# Shaping a minibinder for an SMI1/KNR4 family protein

Our target was an SMI1/KNR4 family protein from *Saccharothrix*.

Target sequence: MSVPVGYLHREPPVDPELIARLEERIGHALPDRYRDYLLEQDGGQLDENDRGVDSIFSLGGTSRCVGTWESLDTYRDRVPPWLLPVADDGAGNLFGISLRPGDRGSVWFWDHEGQADDGLPPAEDNVTPVGESWVEFLDGLTPG

Starting binder: MPLLRRFRARIILRYQDRDDREPVAEQLRFLIDAIEAAGLHVVGVRRRRYSSGRVKVTVFFAR

Co-folded model of the target and the binder:
Amino acid sequence: MSVPVGYLHREPPVDPELIARLEERIGHALPDRYRDYLLEQDGGQLDENDRGVDSIFSLGGTSRCVGTWESLDTYRDRVPPWLLPVADDGAGNLFGISLRPGDRGSVWFWDHEGQADDGLPPAEDNVTPVGESWVEFLDGLTPG
Amino acid sequence: MPLLRRFRARIILRYQDRDDREPVAEQLRFLIDAIEAAGLHVVGVRRRRYSSGRVKVTVFFAR
């Protein structure tokens, strides 16, 4: 069993009203594993890890965290509409969670270098699977 | 730390904090100057210090 990746910073549990607002904004219920995560911890900042996960976005967190609302605005029309941004790697790339019925809750890496030019539909060939659920993805990270 | 709308280029430096702060700062300044001479400007910086003492600095550039 590997040593889990720690947090440099953890946010307190999310206010459940913010989950309801997010679900209204995106038109989907949150996948269960991600909802459970937020109810324990509304994002944070990870220590060094093998996937480069840096900031996990928060719905109601402080200015220390990247905000979920800002990520939705910043990446609108750049990521596929089925992909919910939930974290970044601090270098321009995203980790997102699928809202599609067929693979709902799965975790994907979005590579900013492969994104479509402004004015074109979002590309999908720059999005690759990295986990089956938020919990399994996080548990699979290794230090370094 | 704000998200960036779009950027044209980035540089990433990784170093151990205790080792070579002054040479790393000079290297970073040199790289930024070279990129700005090519017509791009710094639009963001992300810095993360890890528990190991390793540091990652990412500098983002746009037109």
């Amino acid at each position: 069993m590997s040593v889990p990746v720690g947090y440099l910073h953890r946010e307190p549990p999310v206010d459940p009203e913010l989950i309801a607002r997010l679900e209204e904004r995106i038109g989907h219920a949150l996948p269960d594993r991600y909802r459970d995560y937020l109810l324990e911890q509304d994002g944070g900042q990870l220590d060094e890890n093998d996937r480069g996960v840096d900031s996990i976005f928060s719905l109601g967190g402080t200015s220390r965290c990247v905000g979920t609302w800002e990520s939705l605005d910043t990446y609108r029309d750049r990521v596929p509409p089925w992909l919910l941004p939930v974290a970044d790697d601090g270098a321009g790339n995203l980790f997102g969670i699928s809202l599609r019925p067929g693979d709902r809750g799965s975790v994907w890496f979005w590579d900013h270098e492969g994104q479509a030019d402004d004015g074109l539909p979002p590309a999908e060939d720059n999005v690759t699977p990295v986990g089956e659920s938020w919990v399994e993805f996080l548990d699979g990270l290794t230090p370094g | 730390m704000p998200l960036l709308r779009r950027f044209r280029a980035r540089i990433i430096l990784r170093y151990q904090d205790r080792d070579d702060r002054e040479p790393v700062a000079e290297q970073l300044r040199f790289l930024i100057d070279a990129i700005e001479a090519a017509g791009l400007h710094v639009v963001g910086v992300r810095r993360r210090r890890y528990s190991s003492g390793r540091v990652k600095v990412t500098v983002f550039f746009a037109r």

Every structure and outcome here came from computational prediction, and none was measured.

## 1. P2R, R49Q and T58V

Let's begin with the binder substitutions P2R, R49Q and T58V. The old residues only grazed the target: P2, in the N-terminal loop, at E70; R49, on strand 2, at L8; and T58, on strand 3, at G90 and A91.

The candidate ranked higher than the start and became the baseline, our running best. The new side chains made the same light contacts. Elsewhere, binder L4 and R5 gained hydrogen bonds around target T74 to R76, while binder R46 lost its salt bridges. Valine may have suited the strand and its small nonpolar neighbors, but no substitution could be credited alone.

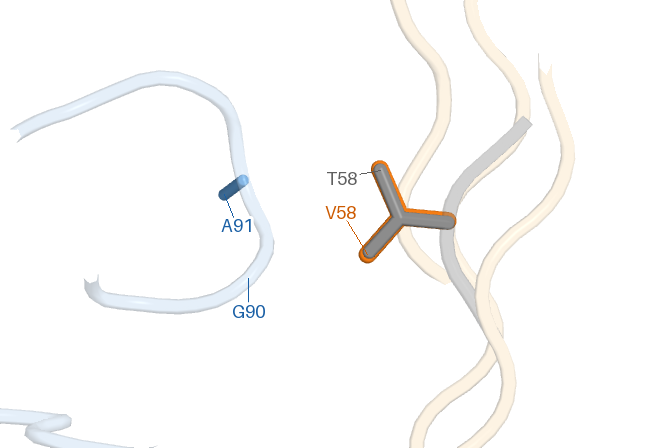
Here is T58V beside target G90 and A91, with the old side chain gray, the new one orange and target residues blue. Only one of the repeated predictions is pictured each time, with dashes for its possible hydrogen bonds; only those that persist from model to model count as bonds in the text.

## 2. L3F, Y50R and F60Y

Next came L3F, Y50R and F60Y. Binder L3 nestled against target F57, V66, E70, S71, T74 and Y75. Y50, on strand 2, lay against target D47 and E48 and hydrogen-bonded to D54, while F60, on strand 3, covered target A91 and G92.

This candidate came out far behind, and the prediction could not place it reliably. Perhaps arginine's charge was no replacement for a flat ring, even beside acidic residues.

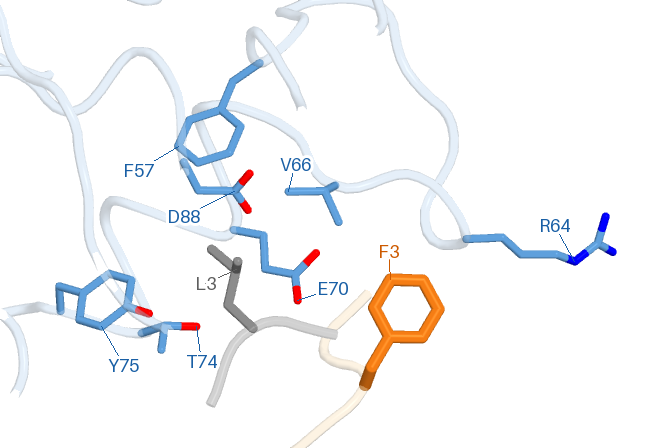
L3F is laid onto the baseline pose, near target F57, V66, E70 and Y75.

## 3. L3V, P23A and V43I

L3V shortened that same leucine. It came with P23A in a loop and V43I on strand 2, both at positions without lasting target contact.

The ranking was about level, so the baseline stayed. V3 still rested on target E70, S71, T74 and Y75 but no longer reached F57 or V66, suggesting that the extra reach counted for little.

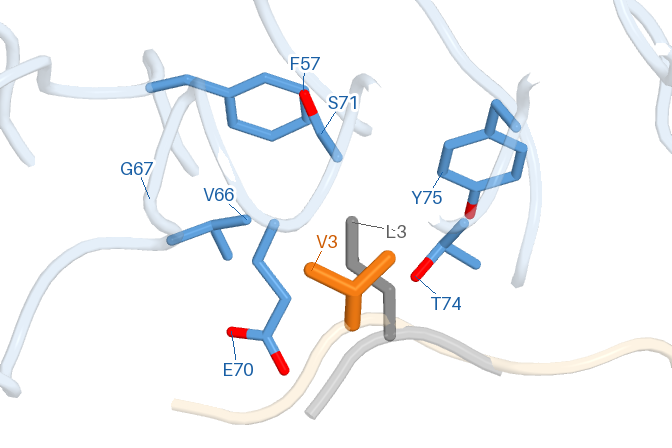
L3V appears among target F57, V66, E70, S71, T74 and Y75.

## 4. R10K, Y50F and R54M

Now consider R10K, Y50F and R54M. Binder R10, on strand 1, bonded to the backbone of target A91 and formed a salt bridge with E113. R54, on strand 3, paired with target E48, which the binder's Y50 ring also touched.

The candidate roughly tied with the baseline and was not kept. K10 retained the A91 bond and added one to target H112, while M54 only brushed E48. F50 stayed against D47 and E48 without the bond to target D54. The hydroxyl and those salt bridges therefore looked dispensable, although new contacts elsewhere may have compensated.

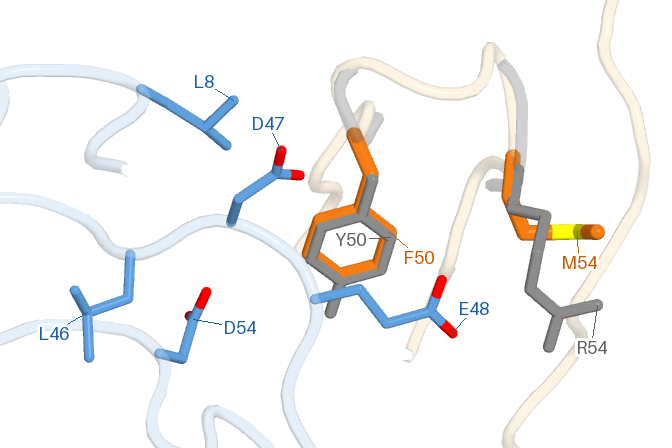
Y50F and R54M are shown with target D47, E48 and D54.

## 5. R5S and Y50E

Here R5S accompanied Y50E, which replaced the ring over target D47 and E48. In the binder's N-terminal loop, R5 had leaned on target R78 despite their like charges, and hydrogen-bonded with T74, R76 and Q115.

The pair ranked far lower, with no trustworthy pose. One plausible reading was that glutamate both removed the ring and brought negative charge to an acidic patch.

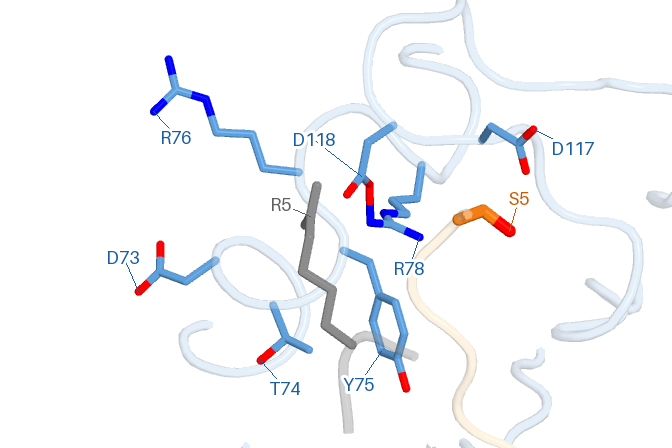
R5S is overlaid on the baseline pose beside target T74, R76 and R78.

## 6. L3V and R47E

L3V returned, trimming the leucine near target E70 and Y75, this time with R47E. Binder R47, on strand 2, had no steady partner on the target.

This one came out behind. V3 lost its hold, and binder L4 and R5 lost their bonds around target T74 to R76. Since L3V had been tolerated earlier, suspicion fell on R47E, whose charge reversal may have been unfavorable near an acidic surface.

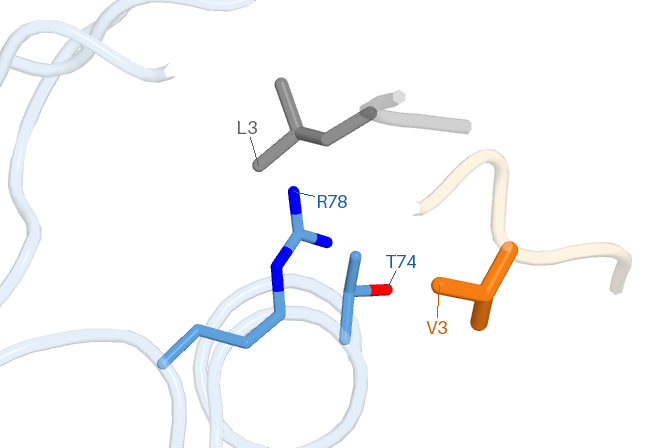
L3V is shown near target T74 and R78, with the old binder laid onto the new pose.

## 7. L4M, I12M and Y50L

What about L4M, I12M and Y50L? Binder L4 bonded through its backbone to target Y75, I12 on strand 1 skimmed target A91, and Y50 covered target D47 and E48.

The prediction put this candidate far behind and settled on no dependable arrangement. Phenylalanine had been tolerated at position 50, so hydrophobicity without a ring may have been insufficient, though the methionines could also have contributed.

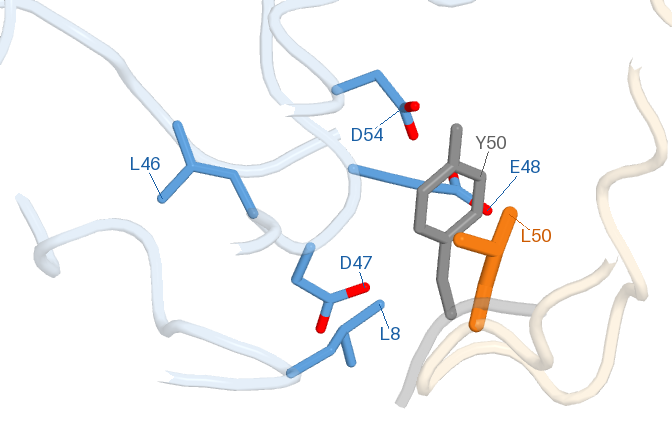
Y50L is drawn with target L8, L46, D47, E48 and D54.

## 8. L4K and R54K

L4K and R54K placed lysines where the binder had made a backbone hydrogen bond to target Y75 and a salt bridge to target E48.

Together they ranked lower. K54 preserved the salt bridge, but the pose shifted, K4 found no stable partner, and binder L3 left target V66 and E70. That hinted at a rearranged N-terminal loop, without establishing why the ranking fell.

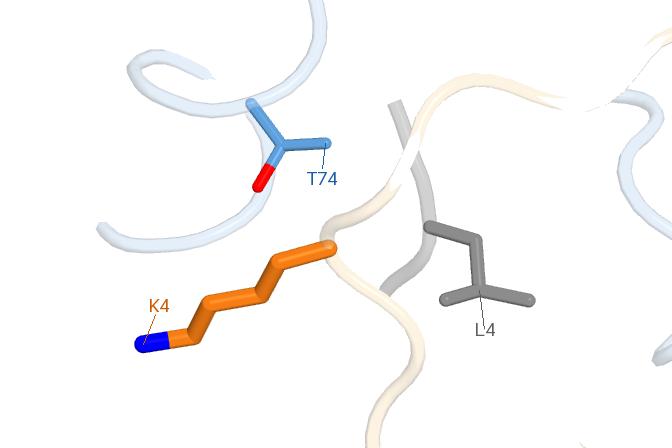
L4K appears alongside target T74.

## 9. R5N, Y50N and R54Y

Then came R5N, Y50N and R54Y. These replaced the binder's arginine beside target R78, its ring over D47 and E48, and its arginine paired with E48.

The result was a far lower ranking and no reliable placement. If losing the ring at position 50 was responsible, a tyrosine at nearby position 54 could not make up for it.

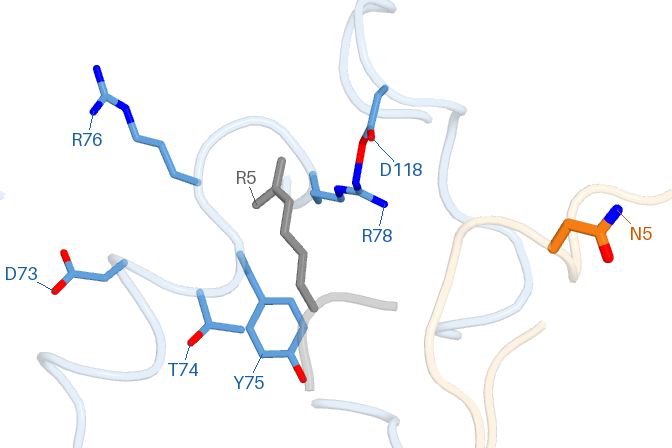
R5N is superimposed on the baseline pose near target T74, R76 and R78.

## 10. R48S, Y50A and S52E

This candidate carried R48S, Y50A and S52E. Binder R48, on strand 2, lay against target Q45, formed a salt bridge with D54, and hydrogen-bonded to S55 and the backbones of L46 and D54. Binder Y50 covered target D47 and E48, and S52, in the following loop, grazed E48.

It fell far behind, leaving the pose uncertain. Serine and alanine were presumably too short to replace those contacts, and the new glutamate may have repelled target E48.

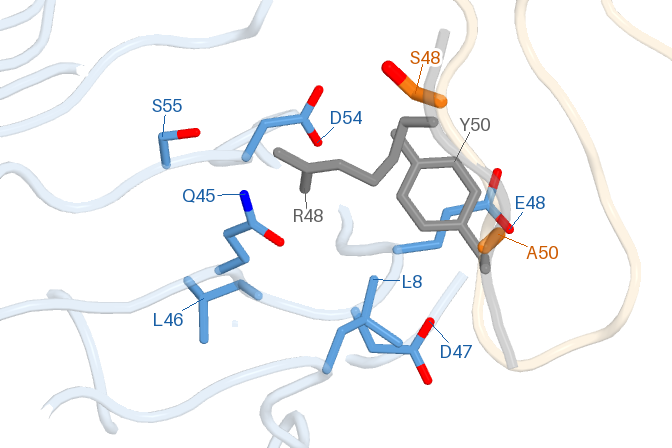
R48S and Y50A are laid onto the baseline pose, with target Q45, D47, E48 and D54.

## 11. L3V and R5P

Now take L3V with R5P. Binder L3 occupied the patch around target V66 and Y75, while R5 hydrogen-bonded with target T74, R76 and Q115.

The ranking hardly moved, and the baseline was retained. V3 kept part of its patch, P5 made no lasting contact, and binder R2 gained a salt bridge to target E70. R5 thus seemed replaceable, which strengthened the case against the Y50 substitutions in candidates 5 and 9.

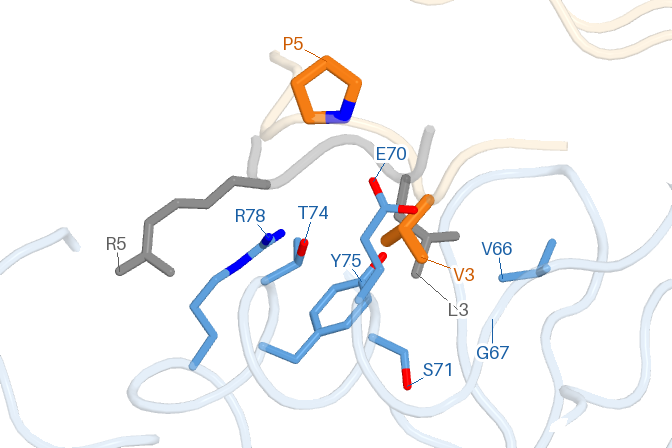
L3V and R5P are shown with target E70, T74, Y75 and R78.

## 12. R5Q, R48E and R54L

R5Q, R48E and R54L each replaced a binder arginine, respectively those touching target R78, D54 and E48.

The candidate ranked far lower and could not be positioned with confidence. Positions 5 and 54 had tolerated other substitutions, so R48E was the likeliest cause: it put a carboxylate where arginine had paired with target D54.

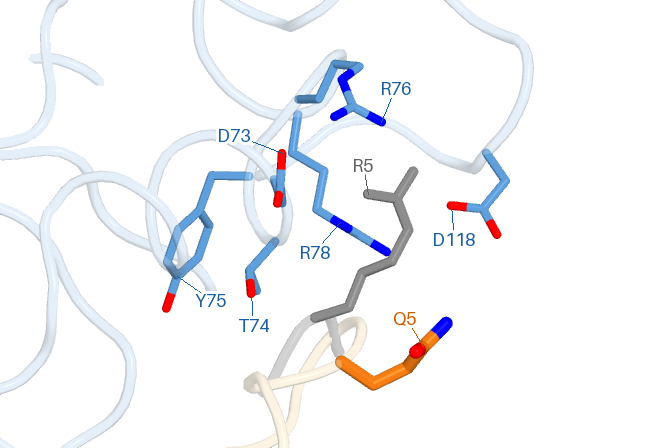
R5Q is drawn near target T74, R76, R78 and D118.

## 13. L3W, R5H and S51H

Next were L3W, R5H and S51H, all in binder loops. L3 sat against the target's Y75 patch, R5 leaned on target R78, and S51 hydrogen-bonded to target D47 through backbone and side chain.

This combination came out behind. H51 kept the D47 bonds and H5 bonded to R78, but W3 made no steady contact, and binder R10 and R48 each lost a bond to the target's backbone. Bulky tryptophan may have disturbed the fit, though the histidines could not be excluded.

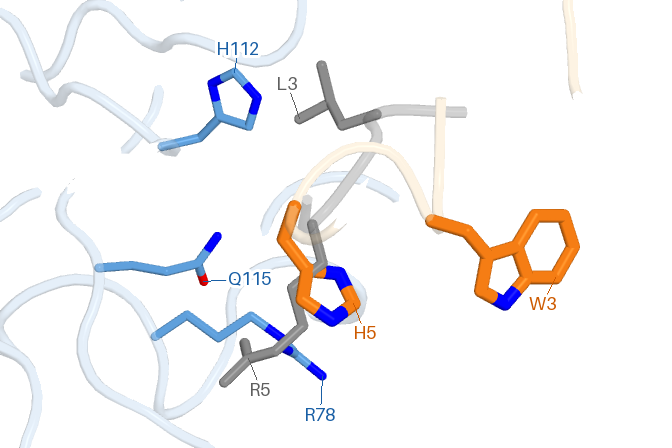
R5H and L3W appear with target R78, H112 and Q115, the old binder overlaid on the new pose.

## 14. L3N and R48F

L3N made the leucine by target Y75 polar, and R48F put an aromatic ring in place of the arginine bonded to target L46, D54 and S55.

The candidate ranked far lower. N3 still touched target S71, T74 and Y75. F48 rested on target D54 and G90 without any polar bonds, and binder Y50 and K56 also lost their bonds to D54. Bulk alone apparently could not satisfy that aspartate.

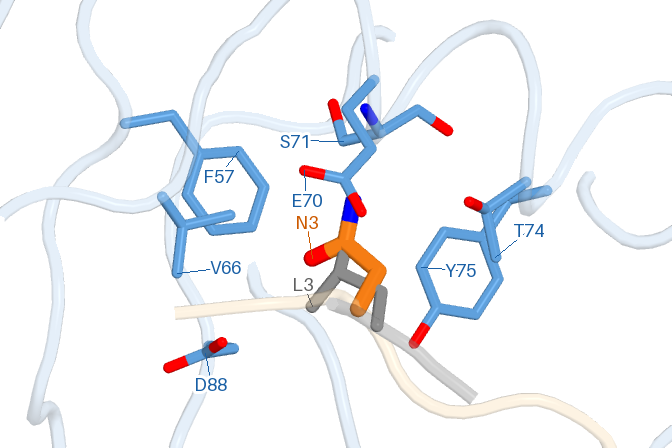
L3N is shown among target F57, V66, S71, T74 and Y75.

## 15. L3R, R48L and Y50H

With L3R, R48L and Y50H, the binder changed its leucine near target E70, its arginine at D54, and its tyrosine over D47 and E48.

It finished far behind, with no credible pose to inspect. Leucine could not reproduce arginine's bonds, which probably mattered, and histidine's smaller, more polar ring may have added to the cost.

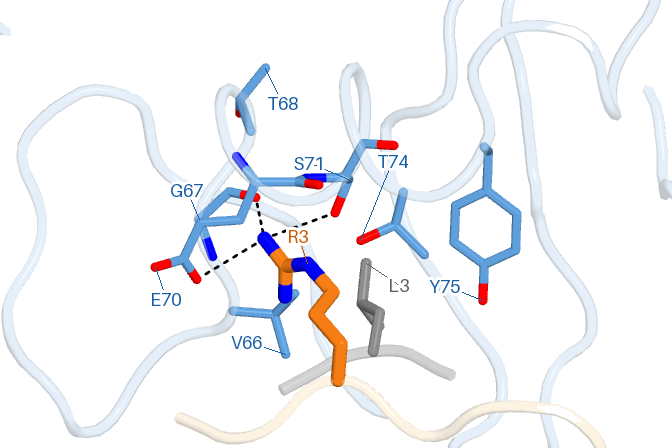
L3R is drawn beside target V66, E70, T74 and Y75.

## 16. L4P and Q27E

Consider now L4P and Q27E. The backbone of binder L4 had bonded to target Y75, whereas Q27, on the binder's helix, had no regular target contact.

This candidate came out ahead and became the baseline. Neither new residue held on to the target, and binder L3 let go of its patch. Instead, binder R5 settled against target D118, and R6 gained a salt bridge to target D117 and a bond to the backbone of Q115. Proline's restricted backbone may have favored this loop arrangement, but its effect was not separated from that of Q27E.

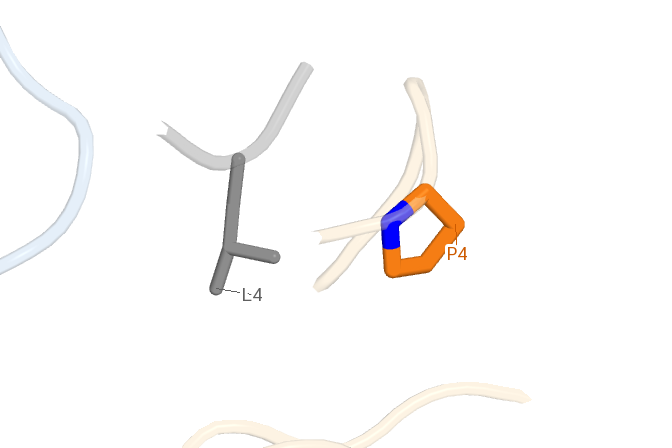
L4P is shown with the old binder laid onto the new pose, and no target residue close enough to draw.

## 17. D19P and R46H

On that baseline came D19P, in a loop, and R46H, on strand 2. Neither old residue was in steady contact with the target.

The pair ranked lower. H46 touched target G90 and hydrogen-bonded to D54, while binder R8 and A9 lost their packing against target E113 and A91. Binder R48 also traded its bond to target L46 for one to S55. These mixed changes offered no clear explanation.

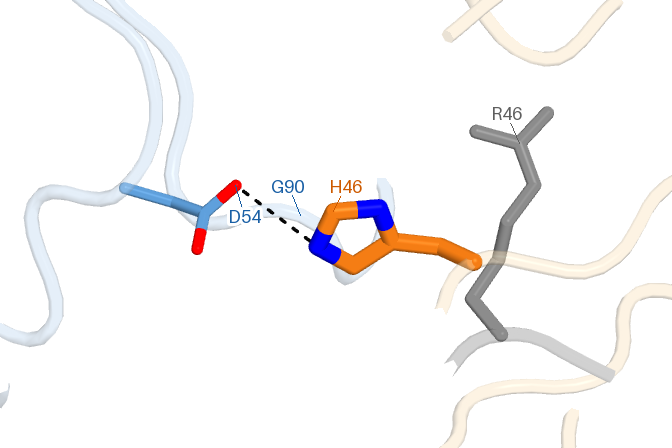
R46H appears beside target D54 and G90.

## 18. L3V, D17E and P23A

L3V, D17E and P23A all altered binder loop residues that lacked persistent target contacts in this baseline.

The prediction placed the candidate behind. The pose shifted, V3 met target G90, and binder R5 left target Q115 and D118 for the backbones of D73 and T74. Losing the newer loop arrangement may have been the cost, though which substitution drove it was unclear.

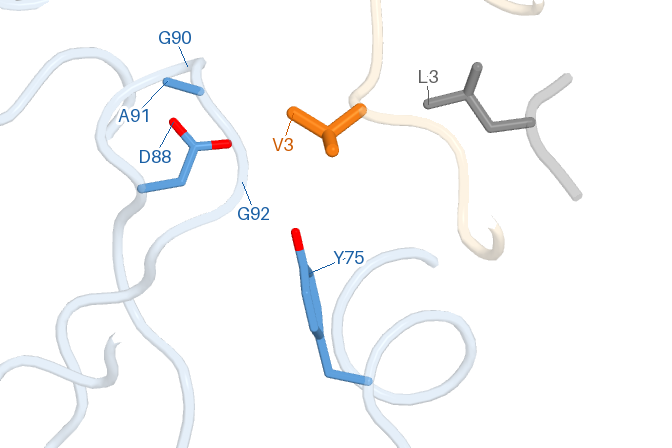
L3V is shown near target D88, G90 and A91, with the old binder superimposed on the new pose.

## 19. R6S, A9G and Y50L

Here the substitutions were R6S, A9G and Y50L. Binder R6 paired with target D117 and bonded to the backbones of Q115 and A116. A9, on strand 1, touched target A91, and Y50 still covered target D47 and E48.

This candidate ranked far lower, its placement unresolved. That echoed the earlier Y50L result, although shortening R6 and A9 could have contributed too.

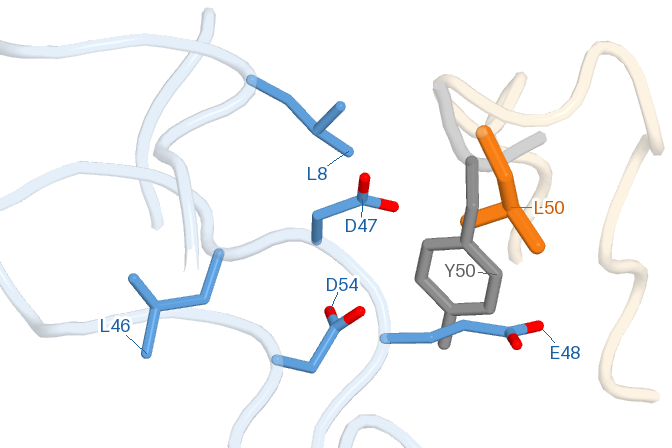
Y50L is pictured with target L8, D47, E48 and D54.

## What this target wants from a binder

The overall best was candidate 16, carrying P2R, L4P, Q27E, R49Q and T58V. It ranked higher than the start and had a confidently predicted interface.

Final binder: MRLPRRFRARIILRYQDRDDREPVAEELRFLIDAIEAAGLHVVGVRRRQYSSGRVKVVVFFAR

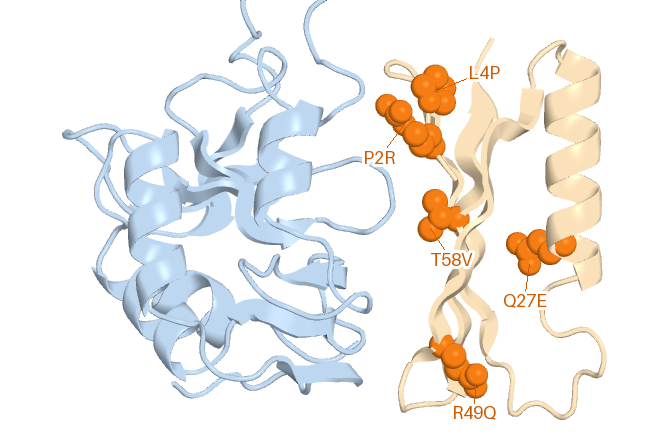
The whole final complex shows the target in pale blue and the binder in pale orange, with side chains that differ from the start as orange spheres.

So what should we take home? The predictions favored arginine at binder position 48, bonding to target D54 and the nearby backbone, and tyrosine or phenylalanine at position 50, lying over target D47 and E48. Every candidate that departed from either ranked far lower, though always with other substitutions present.

Around that center, the best design offered polar partners to the target's acids: binder S51 to D47, K56 to D54, and the apparently replaceable R54 to E48. Nonpolar binder A9, V58 and F60 covered target A91, and binder F7 lay against target G92 and H112. Binder R5, R6 and R8 paired with target D118, D117 and E113, following a proline at position 4. Most of these supporting roles rested on modelled contacts alone.

The predictions argued against acidic, small or aliphatic residues at positions 48 and 50, against phenylalanine at 48 and, more tentatively, against glutamate at 47. They favored preserving the arginine and the aromatic ring on strand 2, while leaving the N-terminal loop some room to vary.